User: The target is a SiaC family regulatory phosphoprotein domain-containing protein: MESLKIEKTLNTPFVHLDPDTGKLEIKGRSVPENPLEFYTPINDWLERFKAQAAERVLSLDVELEYFNTSSSKCLLDVFKKIAQLKASGAAVEINWWCEEFDDDMIEAGKDYQDLLENITFNIRIIAEQ
The starting binder is a nanobody: EVQLLESGGGLVQPGGSLRLSCAASGRTSSIYGMAWFRQAPGKERELVSEINKHGRTEYADSVKGRFTISRDNSKNTLYLQMNSLKPEDTAVYYCNALILTRDEATDYWGQGTLVTVSS

Backbone model:
């Protein structure tokens, strides 16, 4: 299957889903006017990836400067799709990257961690220089 | 279930103020965030302002500095203070609550309250 690549805009993050390496990335700012429209291709890609998930290693790195409430729901759907790949035989993890003093983003990561019981969800701190 | 009841809409002159309220009832402990949306005739519903369970707020650029979202957790009530109102603020304003739990990711909507800004 082909990779999915979505270029960053002012209101939507960069997305790169690489089936060959198992490295998945969402980075930027998520305040889309139509969040279902933006996130549907991502969830569709993950659903199709299930057919080849057995014995694969997948890592999703999320580094968001900000995301709105409607993106919160869509992001949870993405994370649940990642968790479903584990049931299909993949080793999976999610890394939630936060600036060291961004308490709001750290708390958001903790909220997702509490909502996801059956997946490794790591809160990763980006140290200031 | 979550029920949302908006109030406070009405007719106001340009430059005037209104305060919208949204009373939440039902499963309010599971609310992750609340928001105000608006829909003008012939336009898509747009986000006006939001507040999450940790108190973080955001505003549409068109209302920054004029509108203030707030939440009274003791009353389970969301507010929108609208100052310096303009004719382009005319719309039906909707309250939204997002439930996020292990088993649910659901938006609940109120029926809306009309705000008309006209001389």
């Amino acid at each position: 299957m082909e990779s999915l690549k979505i270029e960053k805009t002012l209101n939507t993050p960069f997305v790169h889903l690489d089936p060959d390496t198992g490295k998945l990335e969402i980075k930027g700012r998520s305040v889309p006017e139509n969040p279902l429209e933006f996130y549907t291709p991502i969830n569709d890609w993950l659903e199709r990836f299930k057919a080849q998930a057995a014995e694969r290693v997948l890592s999703l790195d999320v580094e968001l400067e900000y995301f709105n409430t409607s993106s919160s729901k869509c992001l949870l759907d993405v994370f649940k799709k990642i968790a479903q790949l584990k049931a299909s035989g993949a080793a999976v993890e999610i890394n939630w990257w936060c600036e060291e003093f961004d308490d709001d983003m750290i708390e958001a990561g903790k909220d997702y961690q509490d909502l996801l019981e059956n997946i490794t969800f790591n809160i990763r701190i980006i140290a200031e220089q | 279930e979550v029920q949302l009841l908006e109030s406070g809409g009405g007719l106001v002159q340009p430059g005037g103020s209104l305060r919208l309220s949204c009373a939440a009832s039902g499963r309010t402990s599971s609310i992750y965030g609340m928001a105000w949306f608006r829909q003008a005739p012939g336009k898509e519903r747009e986000l006006v302002s939001e507040i999450n369970k940790h108190g973080r707020t955001e505003y549409a650029d068109s209302v920054k500095g004029r509108f203030t979202i707030s939440r009274d957790n003791s009353k389970n009530t969301l507010y929108l203070q609208m100052n310096s109102l303009k004719p382009e603020d005319t719309a039906v304003y909707y309250c939204n609550a997002l439930i996020l739990t292990r088993d649910e990711a659901t938006d609940y909507w109120g029926q809306g309250t009309l705000v008309t800004v006209s001389s």
How does it sit?

Model: All structures and binding outcomes here are predicted, not measured. Numbering runs sequentially along each chain. The binder's CDR2 lies against the target's Y66–T69 stretch and acidic helical residues D104, E107 and D111. CDR1 also reaches D111, while CDR3 meets target K73, K80 and L115. Each candidate builds on the current lead, initially this design.

User: Binder E50 hydrogen-bonds to target T69 and packs against N68. Consider E50G. Does it raise, lower or preserve predicted binding?

Model: It lowers it. No reliable pose emerges, probably because glycine cannot supply those hydrogen bonds.

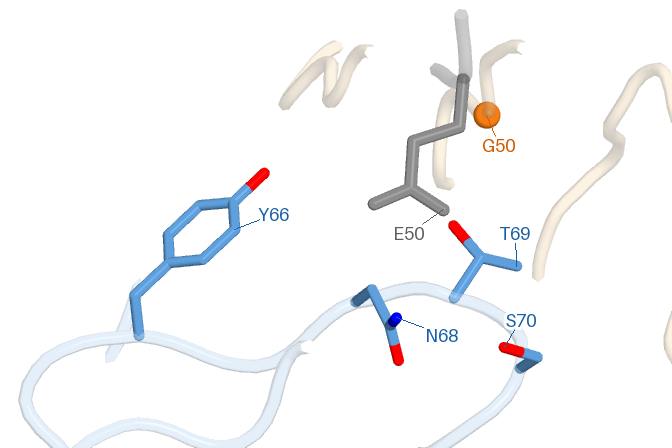
E50G near target N68 and T69, with the old side chain gray, the new residue orange and target residues blue. Dashes in these pictures mark polar contacts in a single prediction; the text follows the consensus of the predictions, so the two can differ.

User: Binder H54 touches target E107 and D111, while R56 touches Y66 and salt-bridges to D104. What do H54W and R56Y together do?

Model: They greatly strengthen predicted binding, and this becomes the current lead. W54 keeps a hydrogen bond to target D111 and spreads across F67, S72, D104, E107 and A108. Y56 lies against V31 and Y66–N68. Broad aromatic packing seems to outweigh the lost salt bridge, though neither replacement can be credited alone.

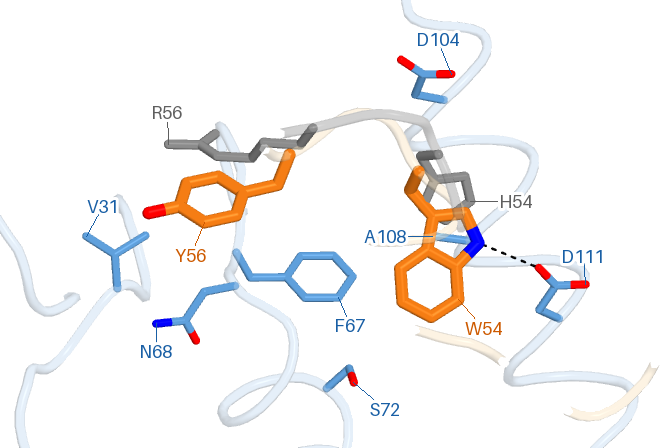
H54W and R56Y near target V31, F67 and D111, with the old binder laid onto the new pose.

User: Binder A105 packs against target K73 and hydrogen-bonds to it through the backbone. Is A105L predicted to be tighter or looser?

Model: Much looser, with no dependable pose. The larger side chain may not settle in this particular background.

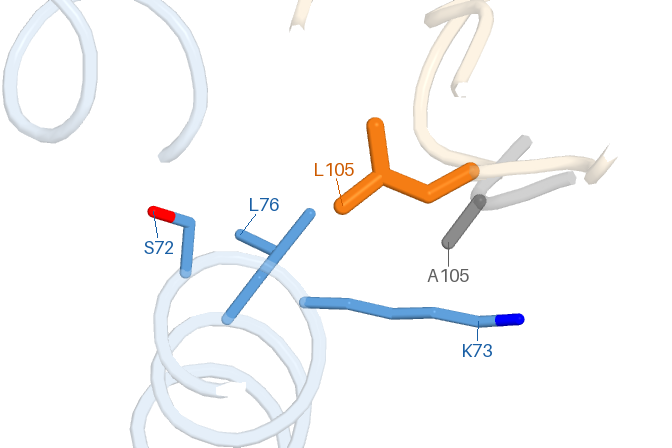
A105L beside target S72, K73 and L76.

User: Binder N52 hydrogen-bonds to the backbone of target F67. With N52T, would the modelled grip be firmer?

Model: No, far weaker. T52 rests against target N68 and T69 without that bond, and binder Y56 leaves V31 and N68. Threonine may be too short to reach the backbone.

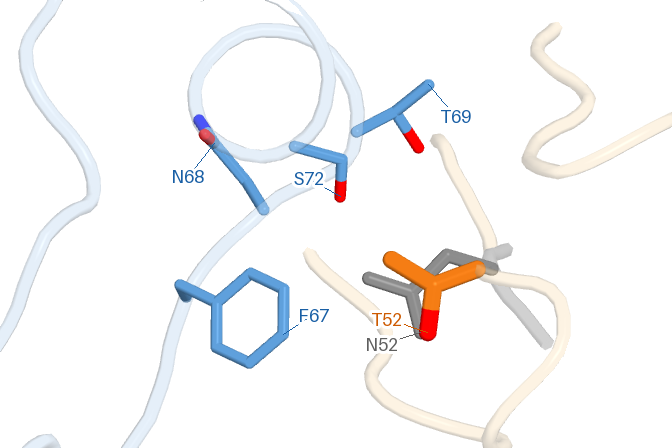
N52T beside target F67, N68 and T69.

User: Binder G33 only grazes target T69. Consider G33H: does predicted binding rise, fall or hold?

Model: It falls sharply, and no convincing pose remains. There is probably too little room for a ring.

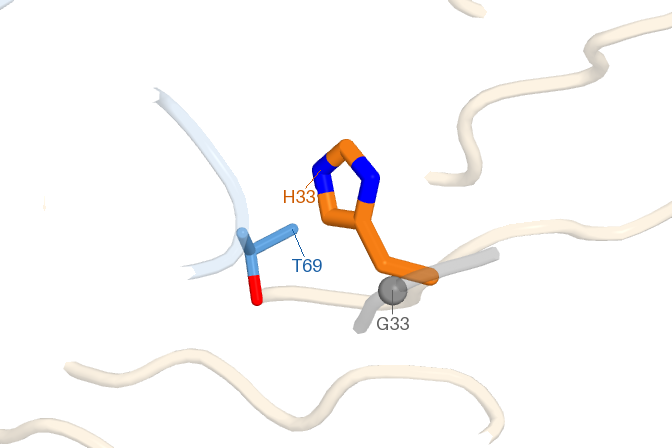
G33H beside target T69.

User: Binder D107 forms a salt bridge with target K73. What does D107Y do?

Model: It strengthens predicted binding and joins the current lead. Y107 packs against K73, whose long hydrocarbon stem and positive tip may both suit an aromatic face.

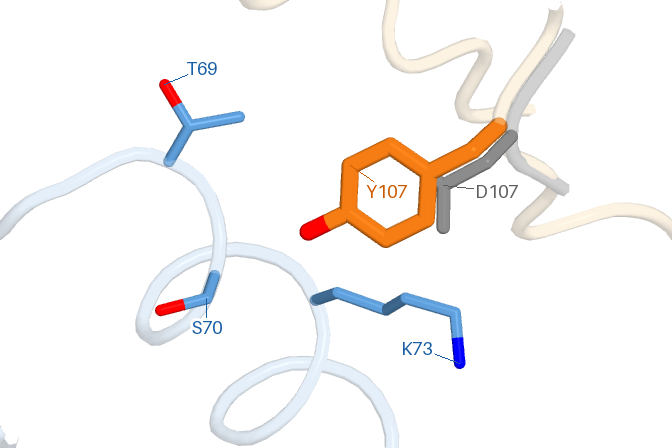
D107Y near target T69, S70 and K73.

User: Binder E104 has no lasting target contact. Is E104D predicted to be tighter or looser?

Model: Neither, so E104 stays. The aspartate makes no lasting contact either, which may explain the tolerance.

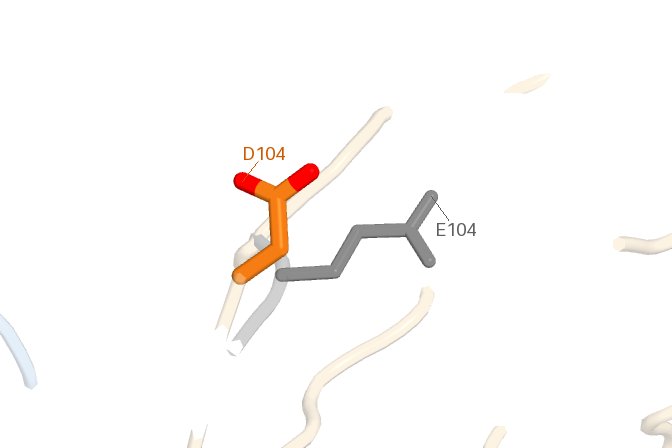
E104D, with no target residue close enough to draw.

User: Binder Y56 lies against target V31, Y66 and N68. Would Y56I give a firmer modelled hold?

Model: No, a far weaker one. Of those partners I56 keeps only Y66, and binder E50 loses a hydrogen bond to target T69. A short, branched side chain apparently cannot cover this patch.

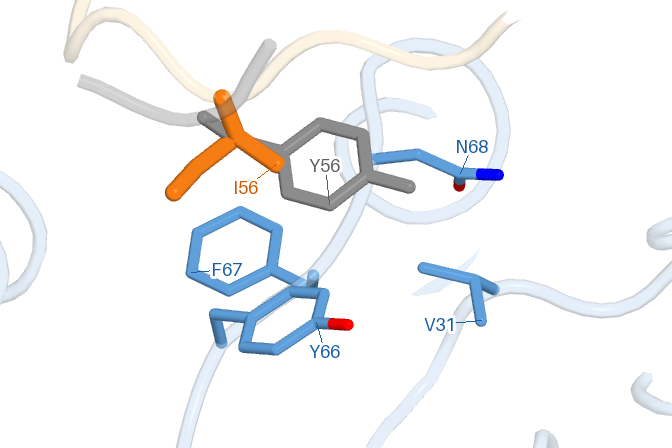
Y56I near target V31, Y66, F67 and N68.

User: Binder Y107 rests on target K73. Consider Y107K: does it raise, lower or preserve predicted binding?

Model: It lowers it greatly. K107 merely brushes target S70. The ring's packing is gone, and K73 probably repels the new positive charge.

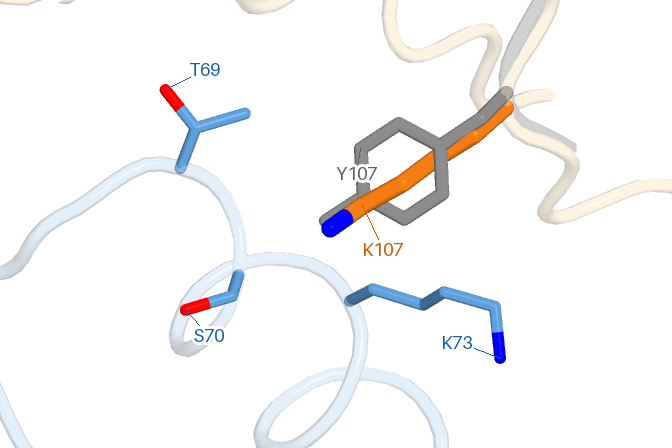
Y107K near target T69, S70 and K73.

User: What does Y107F do, at that same contact with target K73?

Model: Nothing notable; predicted binding holds steady, and Y107 stays. F107 packs against target T69, S70 and K73, suggesting that the ring matters here more than the hydroxyl.

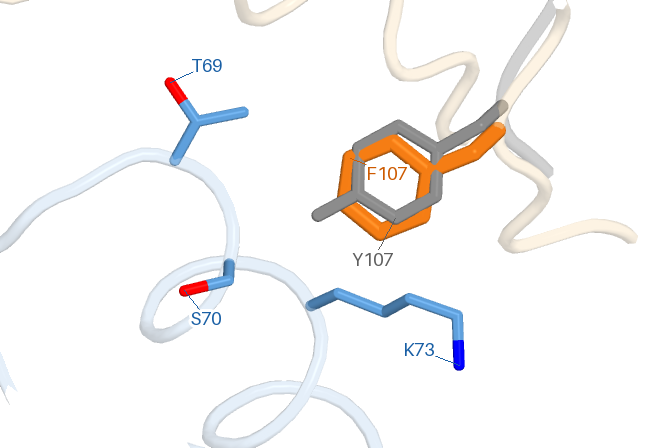
Y107F near target T69, S70 and K73.

User: Binder N52 still bonds to target F67's backbone. With Y107 present, is N52T predicted to be tighter or looser?

Model: Much looser again. Threonine once more trades that bond for packing on target N68 and T69, and binder Y56 slips off V31 and N68. The asparagine likely helps position CDR2.

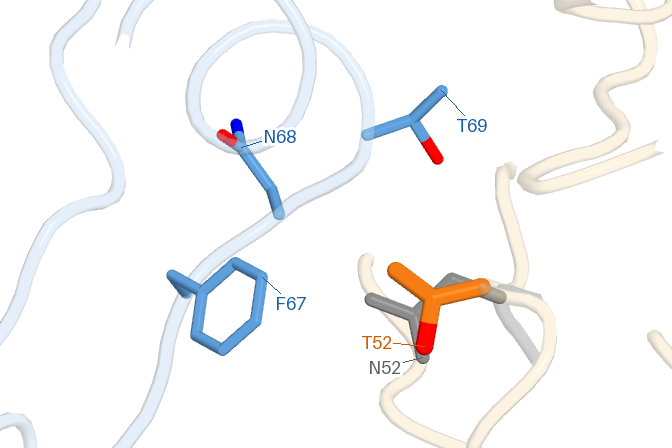
N52T near target F67, N68 and T69.

User: Binder T101 only skims target L76, K80 and L115. Would T101I hold on more firmly in the model?

Model: No, far less firmly. I101 skims the same residues, so the contacts don't explain the drop.

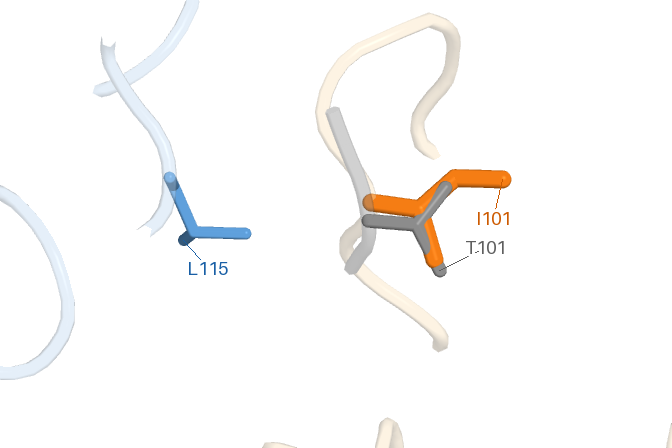
T101I near target L115.

User: Binder K53 salt-bridges to target D111, and L98 packs against T69 and K73. Consider K53H with L98S. Where does predicted binding go?

Model: Sharply down, with no trustworthy pose. Histidine is mostly uncharged and serine offers little hydrophobic surface, so either could be responsible.

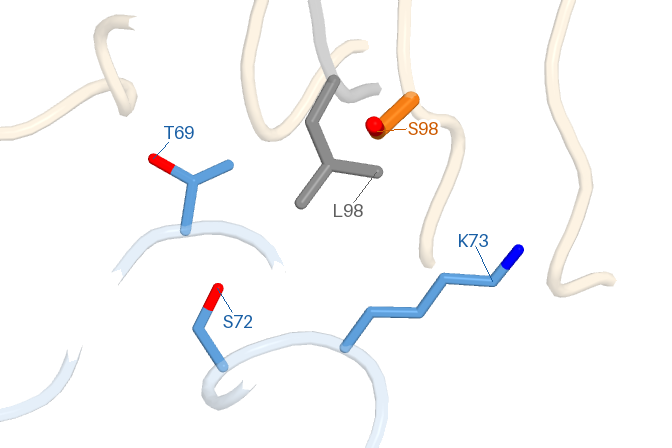
L98S, one of the paired replacements, near target T69, S72 and K73.

User: Binder Y56 covers target V31, Y66 and N68, and Y107 meets K73. What do Y56K and Y107E together do?

Model: They greatly weaken predicted binding, leaving no reliable pose. Glutamate could pair with K73, but both aromatic contacts are sacrificed at once, and their effects cannot be separated.

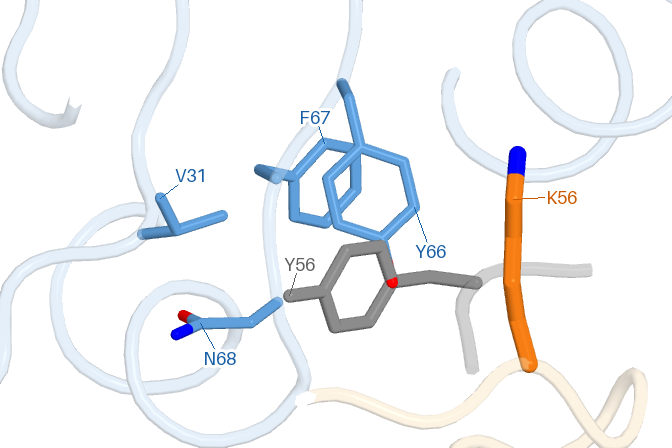
Y56K, one of the paired replacements, near target V31, Y66, F67 and N68.

User: Binder A105 still packs against target K73. On the current lead, is A105L predicted to be tighter or looser?

Model: Tighter, and it is carried forward. L105 packs against target K73 and L76, and its backbone hydrogen-bonds to K73. Binder D103 gains a backbone hydrogen bond to K80, while binder Y32 shifts from D111 and L115 to Y112. This candidate differs from the earlier A105L only by D107Y, so that tyrosine may help CDR3 settle where leucine can reach hydrophobic L76.

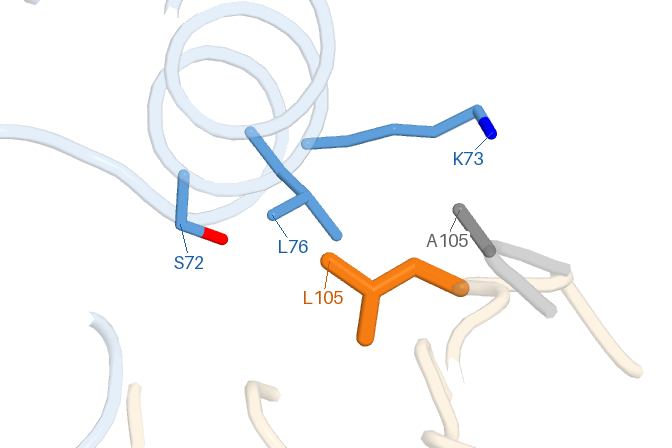
A105L near target S72, K73 and L76.

User: Binder Y32 now leans on target Y112. Would Y32I make the modelled grip firmer?

Model: No, much weaker. I32 touches target T69 instead, binder E50 loses its bond to the T69 backbone, and binder L98 leaves K73. Despite a new salt bridge from binder R102 to target E117, losing the ring seems to unsettle the interface.

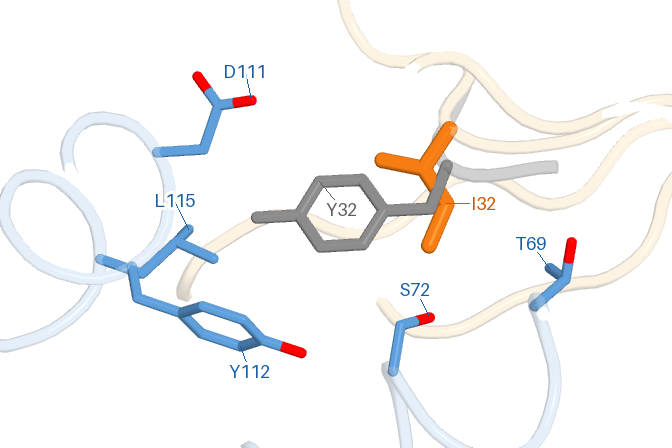
Y32I near target T69, D111, Y112 and L115.

User: Binder Y56 packs against target V31, Y66, F67 and N68. Consider Y56F: does predicted binding rise, fall or hold?

Model: It falls sharply. F56 keeps those partners except F67, and binder Y32 loses target Y112. The hydroxyl seems to matter, though the contacts don't show why.

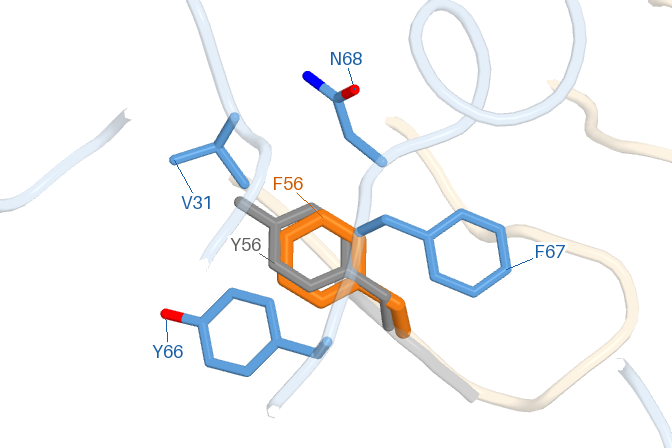
Y56F near target V31, Y66, F67 and N68.

User: Which design comes out best?

Model: The one carrying H54W, R56Y, L105 and Y107, with a confidently modelled interface and far stronger predicted binding than the start: EVQLLESGGGLVQPGGSLRLSCAASGRTSSIYGMAWFRQAPGKERELVSEINKWGYTEYADSVKGRFTISRDNSKNTLYLQMNSLKPEDTAVYYCNALILTRDELTYYWGQGTLVTVSS

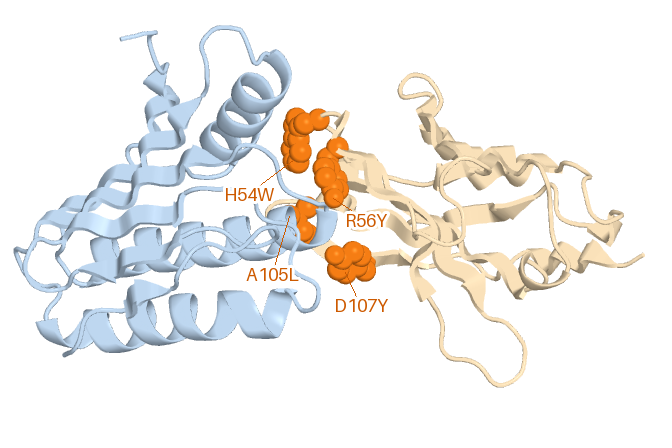
The whole final complex, target pale blue and binder pale orange, with side chains that differ from the start as orange spheres.

User: What does this target want from a binder?

Model: The predictions favor aromatic packing around polar anchors. In CDR2, that means tryptophan at 54 between target F67 and the acidic helix, and specifically tyrosine at 56 over V31 and Y66–N68. Binder E50 and N52 hydrogen-bond to target T69 and F67, while binder Y32 meets Y112. Around target K73 and L76, the predictions favor tyrosine or phenylalanine at 107 and, alongside Y107, leucine at 105. Binder K53 and L98 look worth keeping, though they were only changed together.

They disfavor removing those anchors, swapping the tyrosines at 32 or 56 for isoleucine, putting histidine at 33 or isoleucine at 101, and facing target K73 with another lysine.